# Designing a nanobody against a ferredoxin

The target is a ferredoxin from a Planctomycetota bacterium: MNAHAGADAVAGWRVIASLAENPPMTISTAWIDEGCIGCGACATVCPQVFVLPMSDAEIAGSARADGLTGTNREQRSALHAHIVAECGDEIEEAAAGCPVDVIRLVA

The starting binder is a nanobody of 119 residues: QVQLVESGGGLVQAGGSLRLSCAASGIILSDAFNGWYRQAPGKERELVAGINAGGGRTYYADSVKGRFTISRDNAKNTVYLQMNSLKPEDTAVYYCAAFDPGEGGSSYWGQGTQVTVSS

Residues are numbered sequentially along each chain, without an antibody numbering scheme. All structures here are computed, and every verdict on binding is a prediction from a modelled interface, not a measurement.

The site centres on a target loop, Cys36 to Gly40, and the helix after it, which carries Ala41, Ala43, Thr44 and Val45. Other target loops contribute Leu52, Ser55, Asp56, Pro99 and Val100.

In the starting model, the binder's Phe33 (CDR1), Arg57 and Tyr59 (both CDR2) gather around target Ile37, while its framework residue Leu47 rests on target Pro99. From CDR3, Phe99, Pro101 and Ser107 cover the stretch from target Cys39 to Thr44.

## CDR2 and the end of CDR3

Once Y59A is introduced, the nanobody is predicted to become a much weaker binder. Its Tyr59 lies against target Ile37 and Val100, a broad ring spanning branched hydrophobic side chains from separate loops. Alanine probably cannot bridge them, and the mutant has no reliable placement on the target.

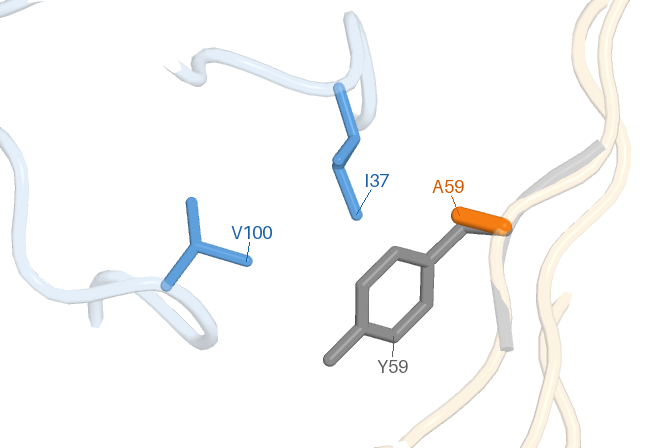
Y59A laid onto the earlier pose near target Ile37 and Val100, with the old side chain gray, the new one orange and target residues blue. Throughout, dashed lines are the polar contacts of just the one model drawn; the text goes by what most predictions agree on, which may be fewer bonds.

Given S107Q, the mutant is expected to surpass the starting design in binding. Binder Ser107 simply rests against target Thr44, whereas glutamine keeps that contact and adds a hydrogen bond to the threonine. The reach of its amide plausibly explains the gain, which comes even though binder Pro101 loses contact with target Leu52. This mutant becomes the best design so far.

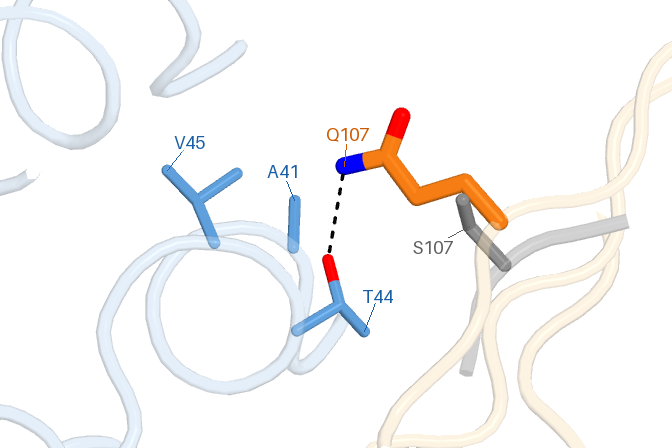
S107Q beside target Ala41, Thr44 and Val45.

Within the binder, the R57G change sharply decreases predicted affinity. Arg57 forms a salt bridge with target Asp56, lies along target Ile37 and hydrogen-bonds to that residue's backbone. Glycine has no side chain for any of these jobs, and the model finds no convincing way to seat the mutant.

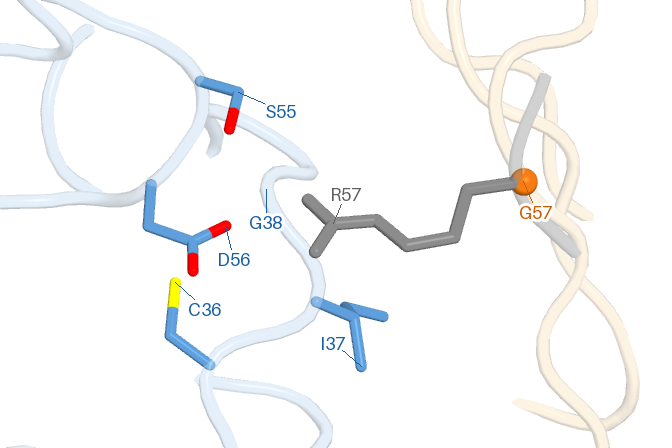
R57G laid onto the earlier pose, with target Cys36, Ile37 and Asp56.

## CDR1 and the Ile37 loop

F33H/S106E is worth a look, because it greatly impairs modelled binding. Binder Phe33 covers target Ile37 and Cys39, while binder Ser106 only grazes target Thr44. The mutant brings a more polar ring to a nonpolar patch and a negative charge to the rim, and its placement becomes uncertain. Either substitution could be responsible.

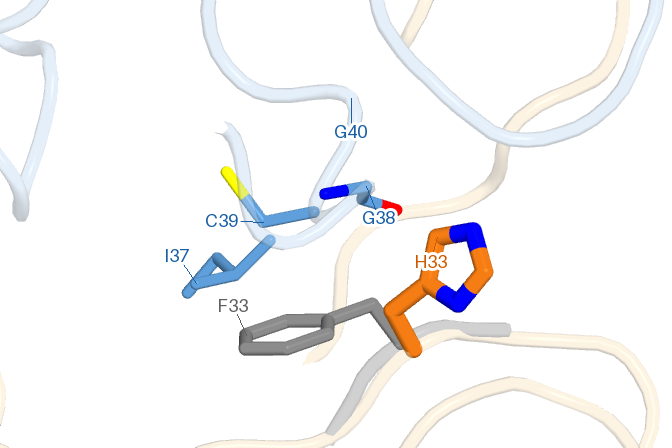
F33H laid onto the earlier pose, with target Ile37 to Gly40.

With F33M in place, the nanobody is predicted to bind far more weakly. The contacts with target Ile37 and Cys39 give way to a complex that cannot be modelled with confidence. Since methionine is also hydrophobic, the flat, rigid shape of phenylalanine seems to matter here.

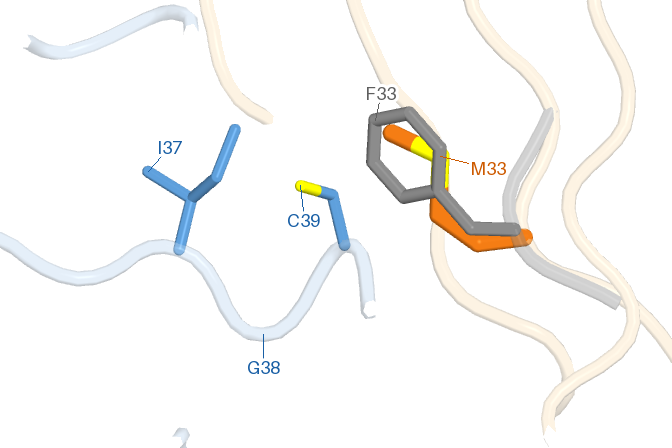
F33M laid onto the earlier pose, with target Ile37, Gly38 and Cys39.

## CDR3 along the target helix

Given P101A/S106G, the mutant is expected to fall short of the best design so far. Binder Pro101 sits against target Gly40 and Ala43, but alanine only brushes these, along with target Thr44 and Leu52. Binder position 106 stays in marginal contact with target Thr44. Looser packing at 101 is a likely cause, though this pair alone cannot establish it.

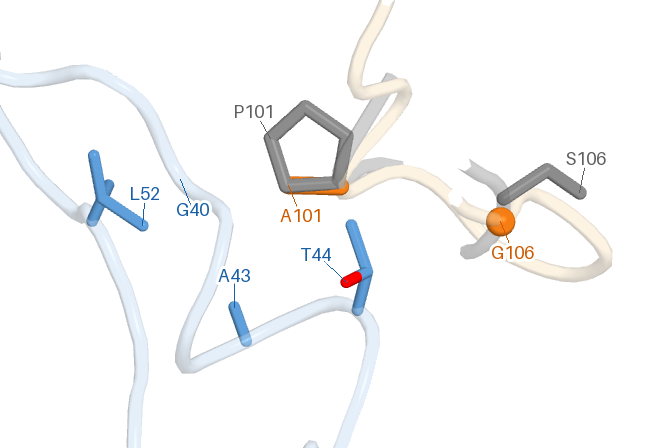
P101A/S106G with target Gly40, Ala43, Thr44 and Leu52.

The Q107L change greatly decreases the binder's computed affinity. Leucine is close to glutamine in size, but its side chain cannot hydrogen-bond to target Thr44, and no dependable complex emerges. This suggests that bulk cannot stand in for the amide.

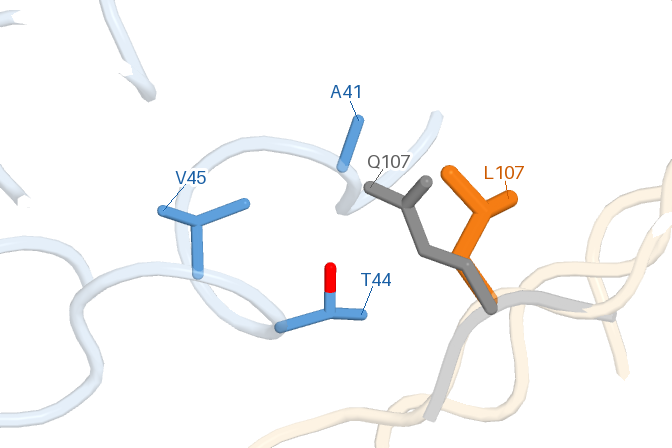
Q107L laid onto the earlier pose, with target Ala41, Thr44 and Val45.

D100P/Q107E deserves a look, because it severely impairs predicted binding. Beforehand, binder Asp100 skims target Thr44 and binder Gln107 hydrogen-bonds to it; afterwards, the binding geometry is unresolved. Proline restricts the backbone, and glutamate replaces a hydrogen-bond donor with a negative charge, but the two effects cannot be separated.

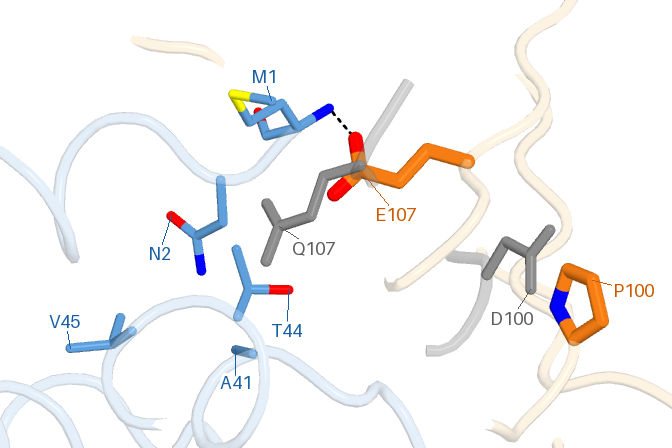
D100P/Q107E with target Met1, Asn2, Ala41, Thr44 and Val45.

Once S106G is introduced alone, the nanobody becomes a tighter binder in the prediction. Serine and glycine both make only glancing contact with target Thr44, so that contact does not explain the gain. Glycine may let CDR3 adopt a more comfortable backbone shape. The result also points to P101A as the liability in the earlier pair. S106G is carried forward with S107Q.

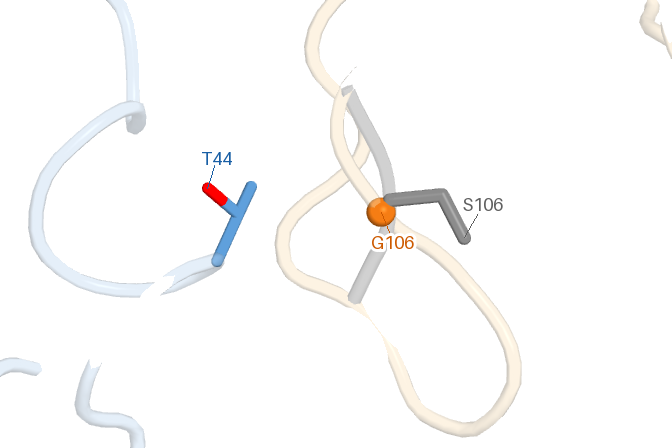
S106G beside target Thr44.

Given P101V, the mutant is expected to bind far less well than the best design so far. In that design, binder Pro101 fits against target Gly40, Ala43 and Leu52. With valine, the nanobody docks differently, and the new side chain meets target Val100 instead. In this version of CDR3, proline may help maintain the shape that fits the helix.

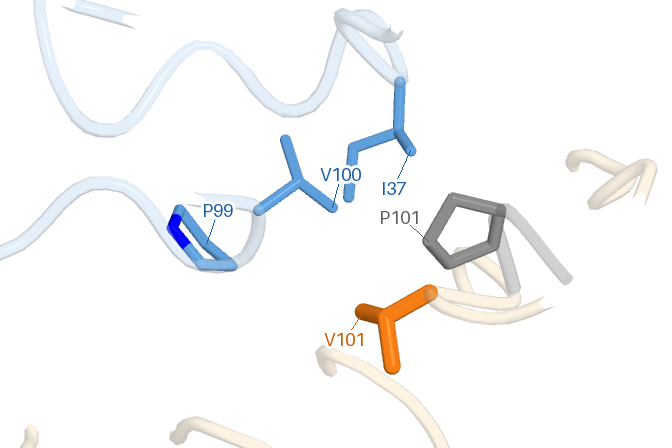
P101V, with the old binder laid onto the new pose near target Ile37, Pro99 and Val100.

Within the binder, D100Y strongly decreases predicted affinity. Tyrosine, like aspartate, hardly reaches target Thr44, so the large ring gains no real packing. Meanwhile, binder Pro101 loses its contact with target Ala43, which hints at an indirect effect through the loop.

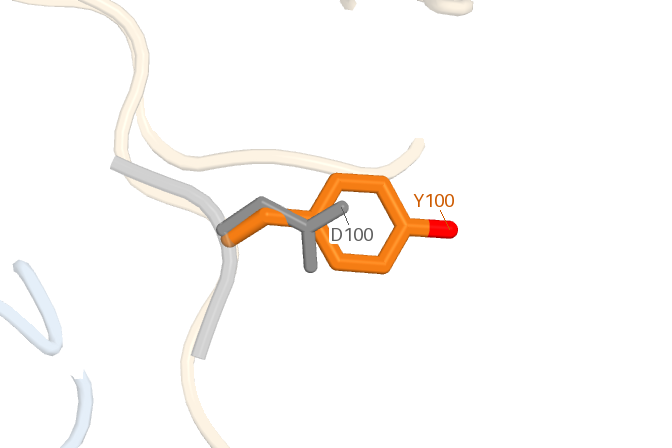
D100Y, with no target residue close enough to be drawn.

## The aromatic contacts and their CDR3 neighbours

F99W is worth examining, because it greatly impairs computed binding. Binder Phe99 lies over target Cys39 and Ala41. Tryptophan contacts target Cys39, Gly40, Ala43 and Leu52, and hydrogen-bonds to the Gly40 backbone.

However, the whole nanobody shifts. Although its Phe33 picks up target Gly38, its Arg57 no longer lies against target Ile37, its Pro101 leaves target Ala43, and its Gln107 loses a hydrogen bond to the backbone of target Ala41. The larger ring appears to gain local contacts at the expense of the wider fit.

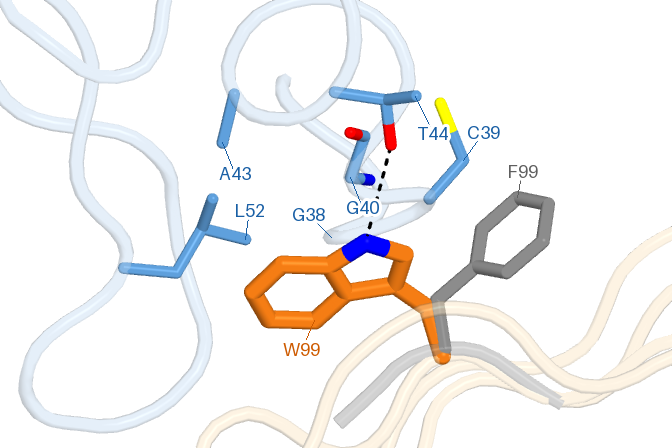
F99W, with the old binder laid onto the new pose near target Cys39, Gly40, Ala43 and Leu52.

Once Y59F/F99M is introduced, predicted binding becomes much weaker. The nanobody takes a different orientation. Its residue 59 moves from target Ile37 and Val100 to Ala41 and Gly97, and its residue 99 from target Cys39 and Ala41 to Gly38 and Cys39. Both substitutions look conservative, but one removes a hydroxyl and the other a ring, and either loss may matter.

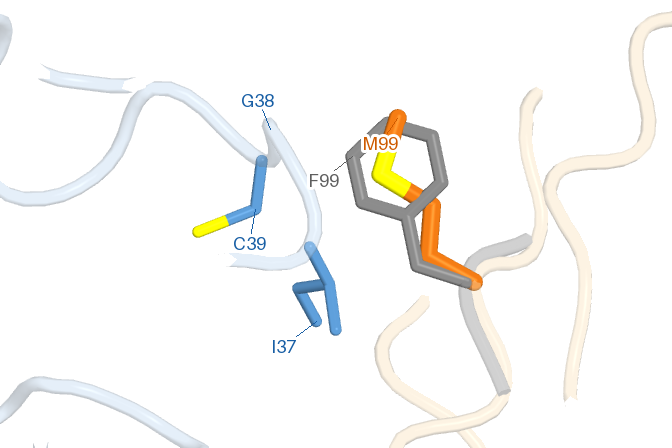
F99M, with the old binder laid onto the new pose near target Ile37, Gly38 and Cys39.

Given D100K/P101V, the mutant is expected to bind better than the best design so far. Binder Val101 retains proline's contacts with target Gly40 and Ala43, though not Leu52. Binder Lys100, like the aspartate, only skims target Thr44.

Since P101V alone fares badly, lysine evidently makes valine acceptable. The contacts do not show how, although a positive charge may suit this generally acidic target. Without D100K alone, we cannot tell whether valine adds anything itself. Both substitutions are carried forward.

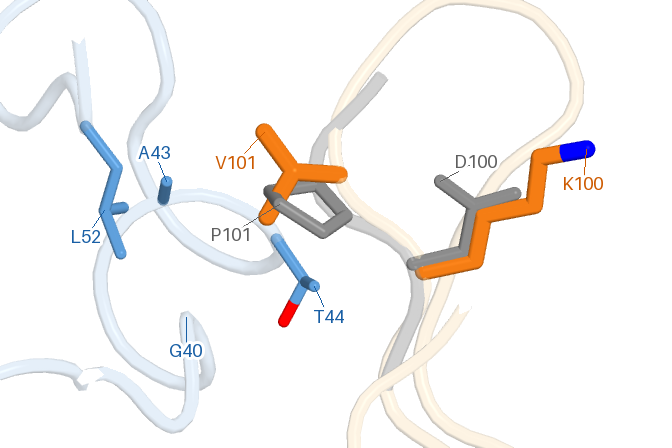
D100K/P101V with target Gly40, Ala43, Thr44 and Leu52.

The Y59L change sharply lowers the binder's modelled affinity. Tyrosine spans target Ile37 and Val100, whereas the leucine mutant cannot be placed reliably. Taken with Y59A, this suggests that a nonpolar side chain is insufficient without tyrosine's reach or flat face.

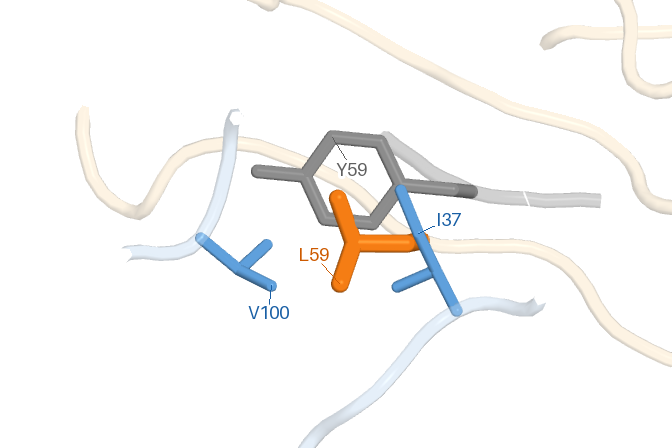
Y59L beside target Ile37 and Val100.

## Around target Gly40, Thr44 and Asp56

V101N merits a look, because it severely impairs predicted binding. Binder Val101 contacts target Gly40 and Ala43. Asparagine keeps the former, loses the latter and hydrogen-bonds to the backbone of target Thr44. That bond probably fails to repay the lost packing and the cost of stripping water from an amide.

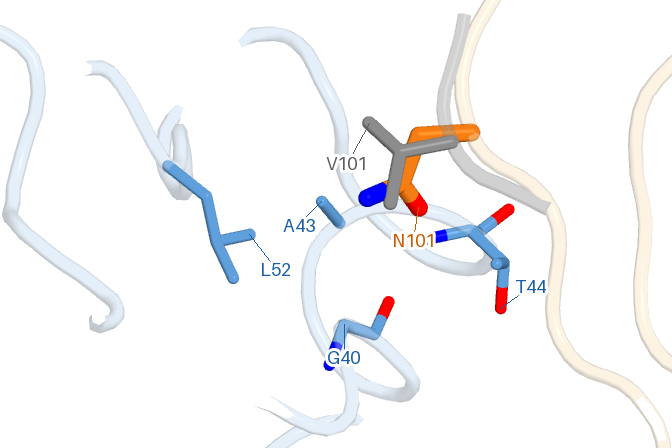
V101N with target Gly40, Ala43, Thr44 and Leu52.

Once R57H/V101M is introduced, the nanobody is predicted to be a far weaker binder. Its Arg57 pairs with target Asp56, leans on target Ile37 and by now hydrogen-bonds to the backbone of target Cys36. Histidine is shorter and mostly neutral, while methionine may be too long for valine's place by target Gly40 and Ala43. The mutant has no trustworthy bound arrangement, and neither substitution can be singled out.

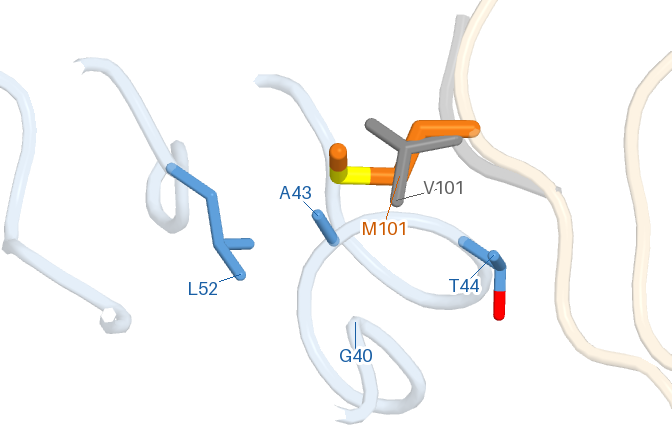
V101M with target Gly40, Ala43, Thr44 and Leu52.

Given G106D, binding is expected to fall far short of the best design so far. Binder Gly106 scarcely meets target Thr44, yet aspartate leaves the docking uncertain. Lost backbone freedom or an unwelcome negative charge could be the reason.

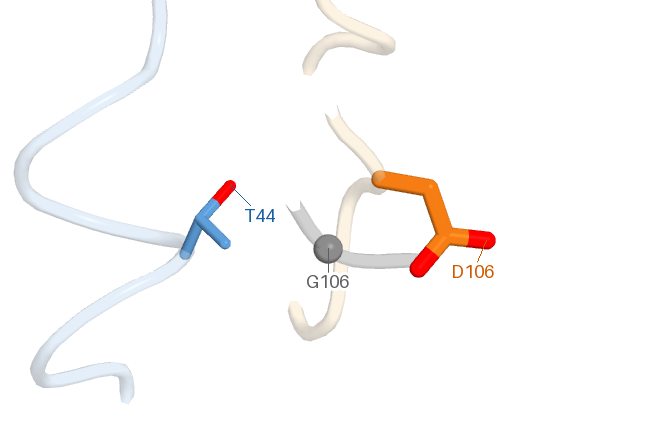
G106D beside target Thr44.

Within the binder, F99G/G106H greatly decreases predicted affinity. Gly99 has no lasting contact to replace the ring's hold on target Cys39 and Ala41, while binder His106 makes a backbone hydrogen bond with target Thr44. The nanobody shifts: its Tyr59 gains target Pro99, but its Arg57 loses packing against target Ile37, and its Val101 leaves target Gly40 and Ala43. Losing the ring is a plausible cause, though histidine may contribute.

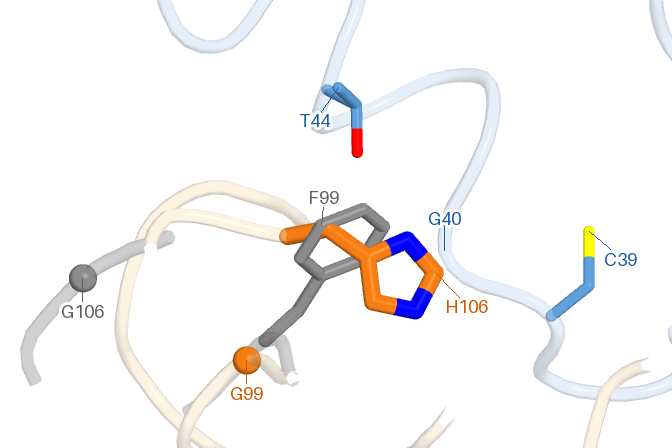
F99G/G106H, with the old binder laid onto the new pose near target Cys39, Gly40 and Thr44.

## The whole interface

The best design overall carries D100K/P101V/S106G/S107Q and is predicted to bind far better than the start, with a confidently modelled interface: QVQLVESGGGLVQAGGSLRLSCAASGIILSDAFNGWYRQAPGKERELVAGINAGGGRTYYADSVKGRFTISRDNAKNTVYLQMNSLKPEDTAVYYCAAFKVGEGGGQYWGQGTQVTVSS

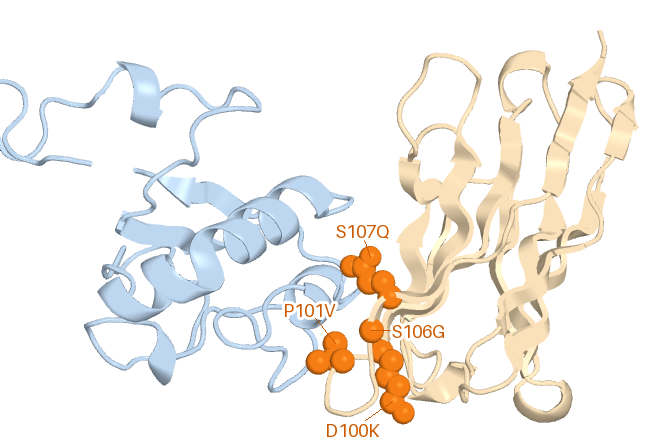
The final complex, with the target pale blue, the binder pale orange and the side chains that differ from the start as orange spheres.

The predictions favor an aromatic core on the binder: Phe33 against target Ile37 and Cys39, Tyr59 across target Ile37 and Val100, and Phe99 over target Cys39 and Ala41. Beside it, they favor long polar side chains, with binder Arg57 reaching target Asp56 and the loop backbone, and binder Gln107 hydrogen-bonding to target Thr44 and the Ala41 backbone. Binder Leu47 still rests on target Pro99, but no alternative is tested there.

In the rest of CDR3, the models prefer glycine at 106 and a compact nonpolar residue at 101, facing target Gly40 and Ala43. Proline serves there, and valine does when paired with binder Lys100.

The predictions argue against shrinking the binder's aromatic residues or making them aliphatic, enlarging Phe99, and removing the Arg57 side chain or the Gln107 amide. They also disfavor tyrosine at 100, alanine or asparagine at 101, and aspartate at 106. On this target, a new hydrogen bond appears to help only when the surrounding fit is largely preserved.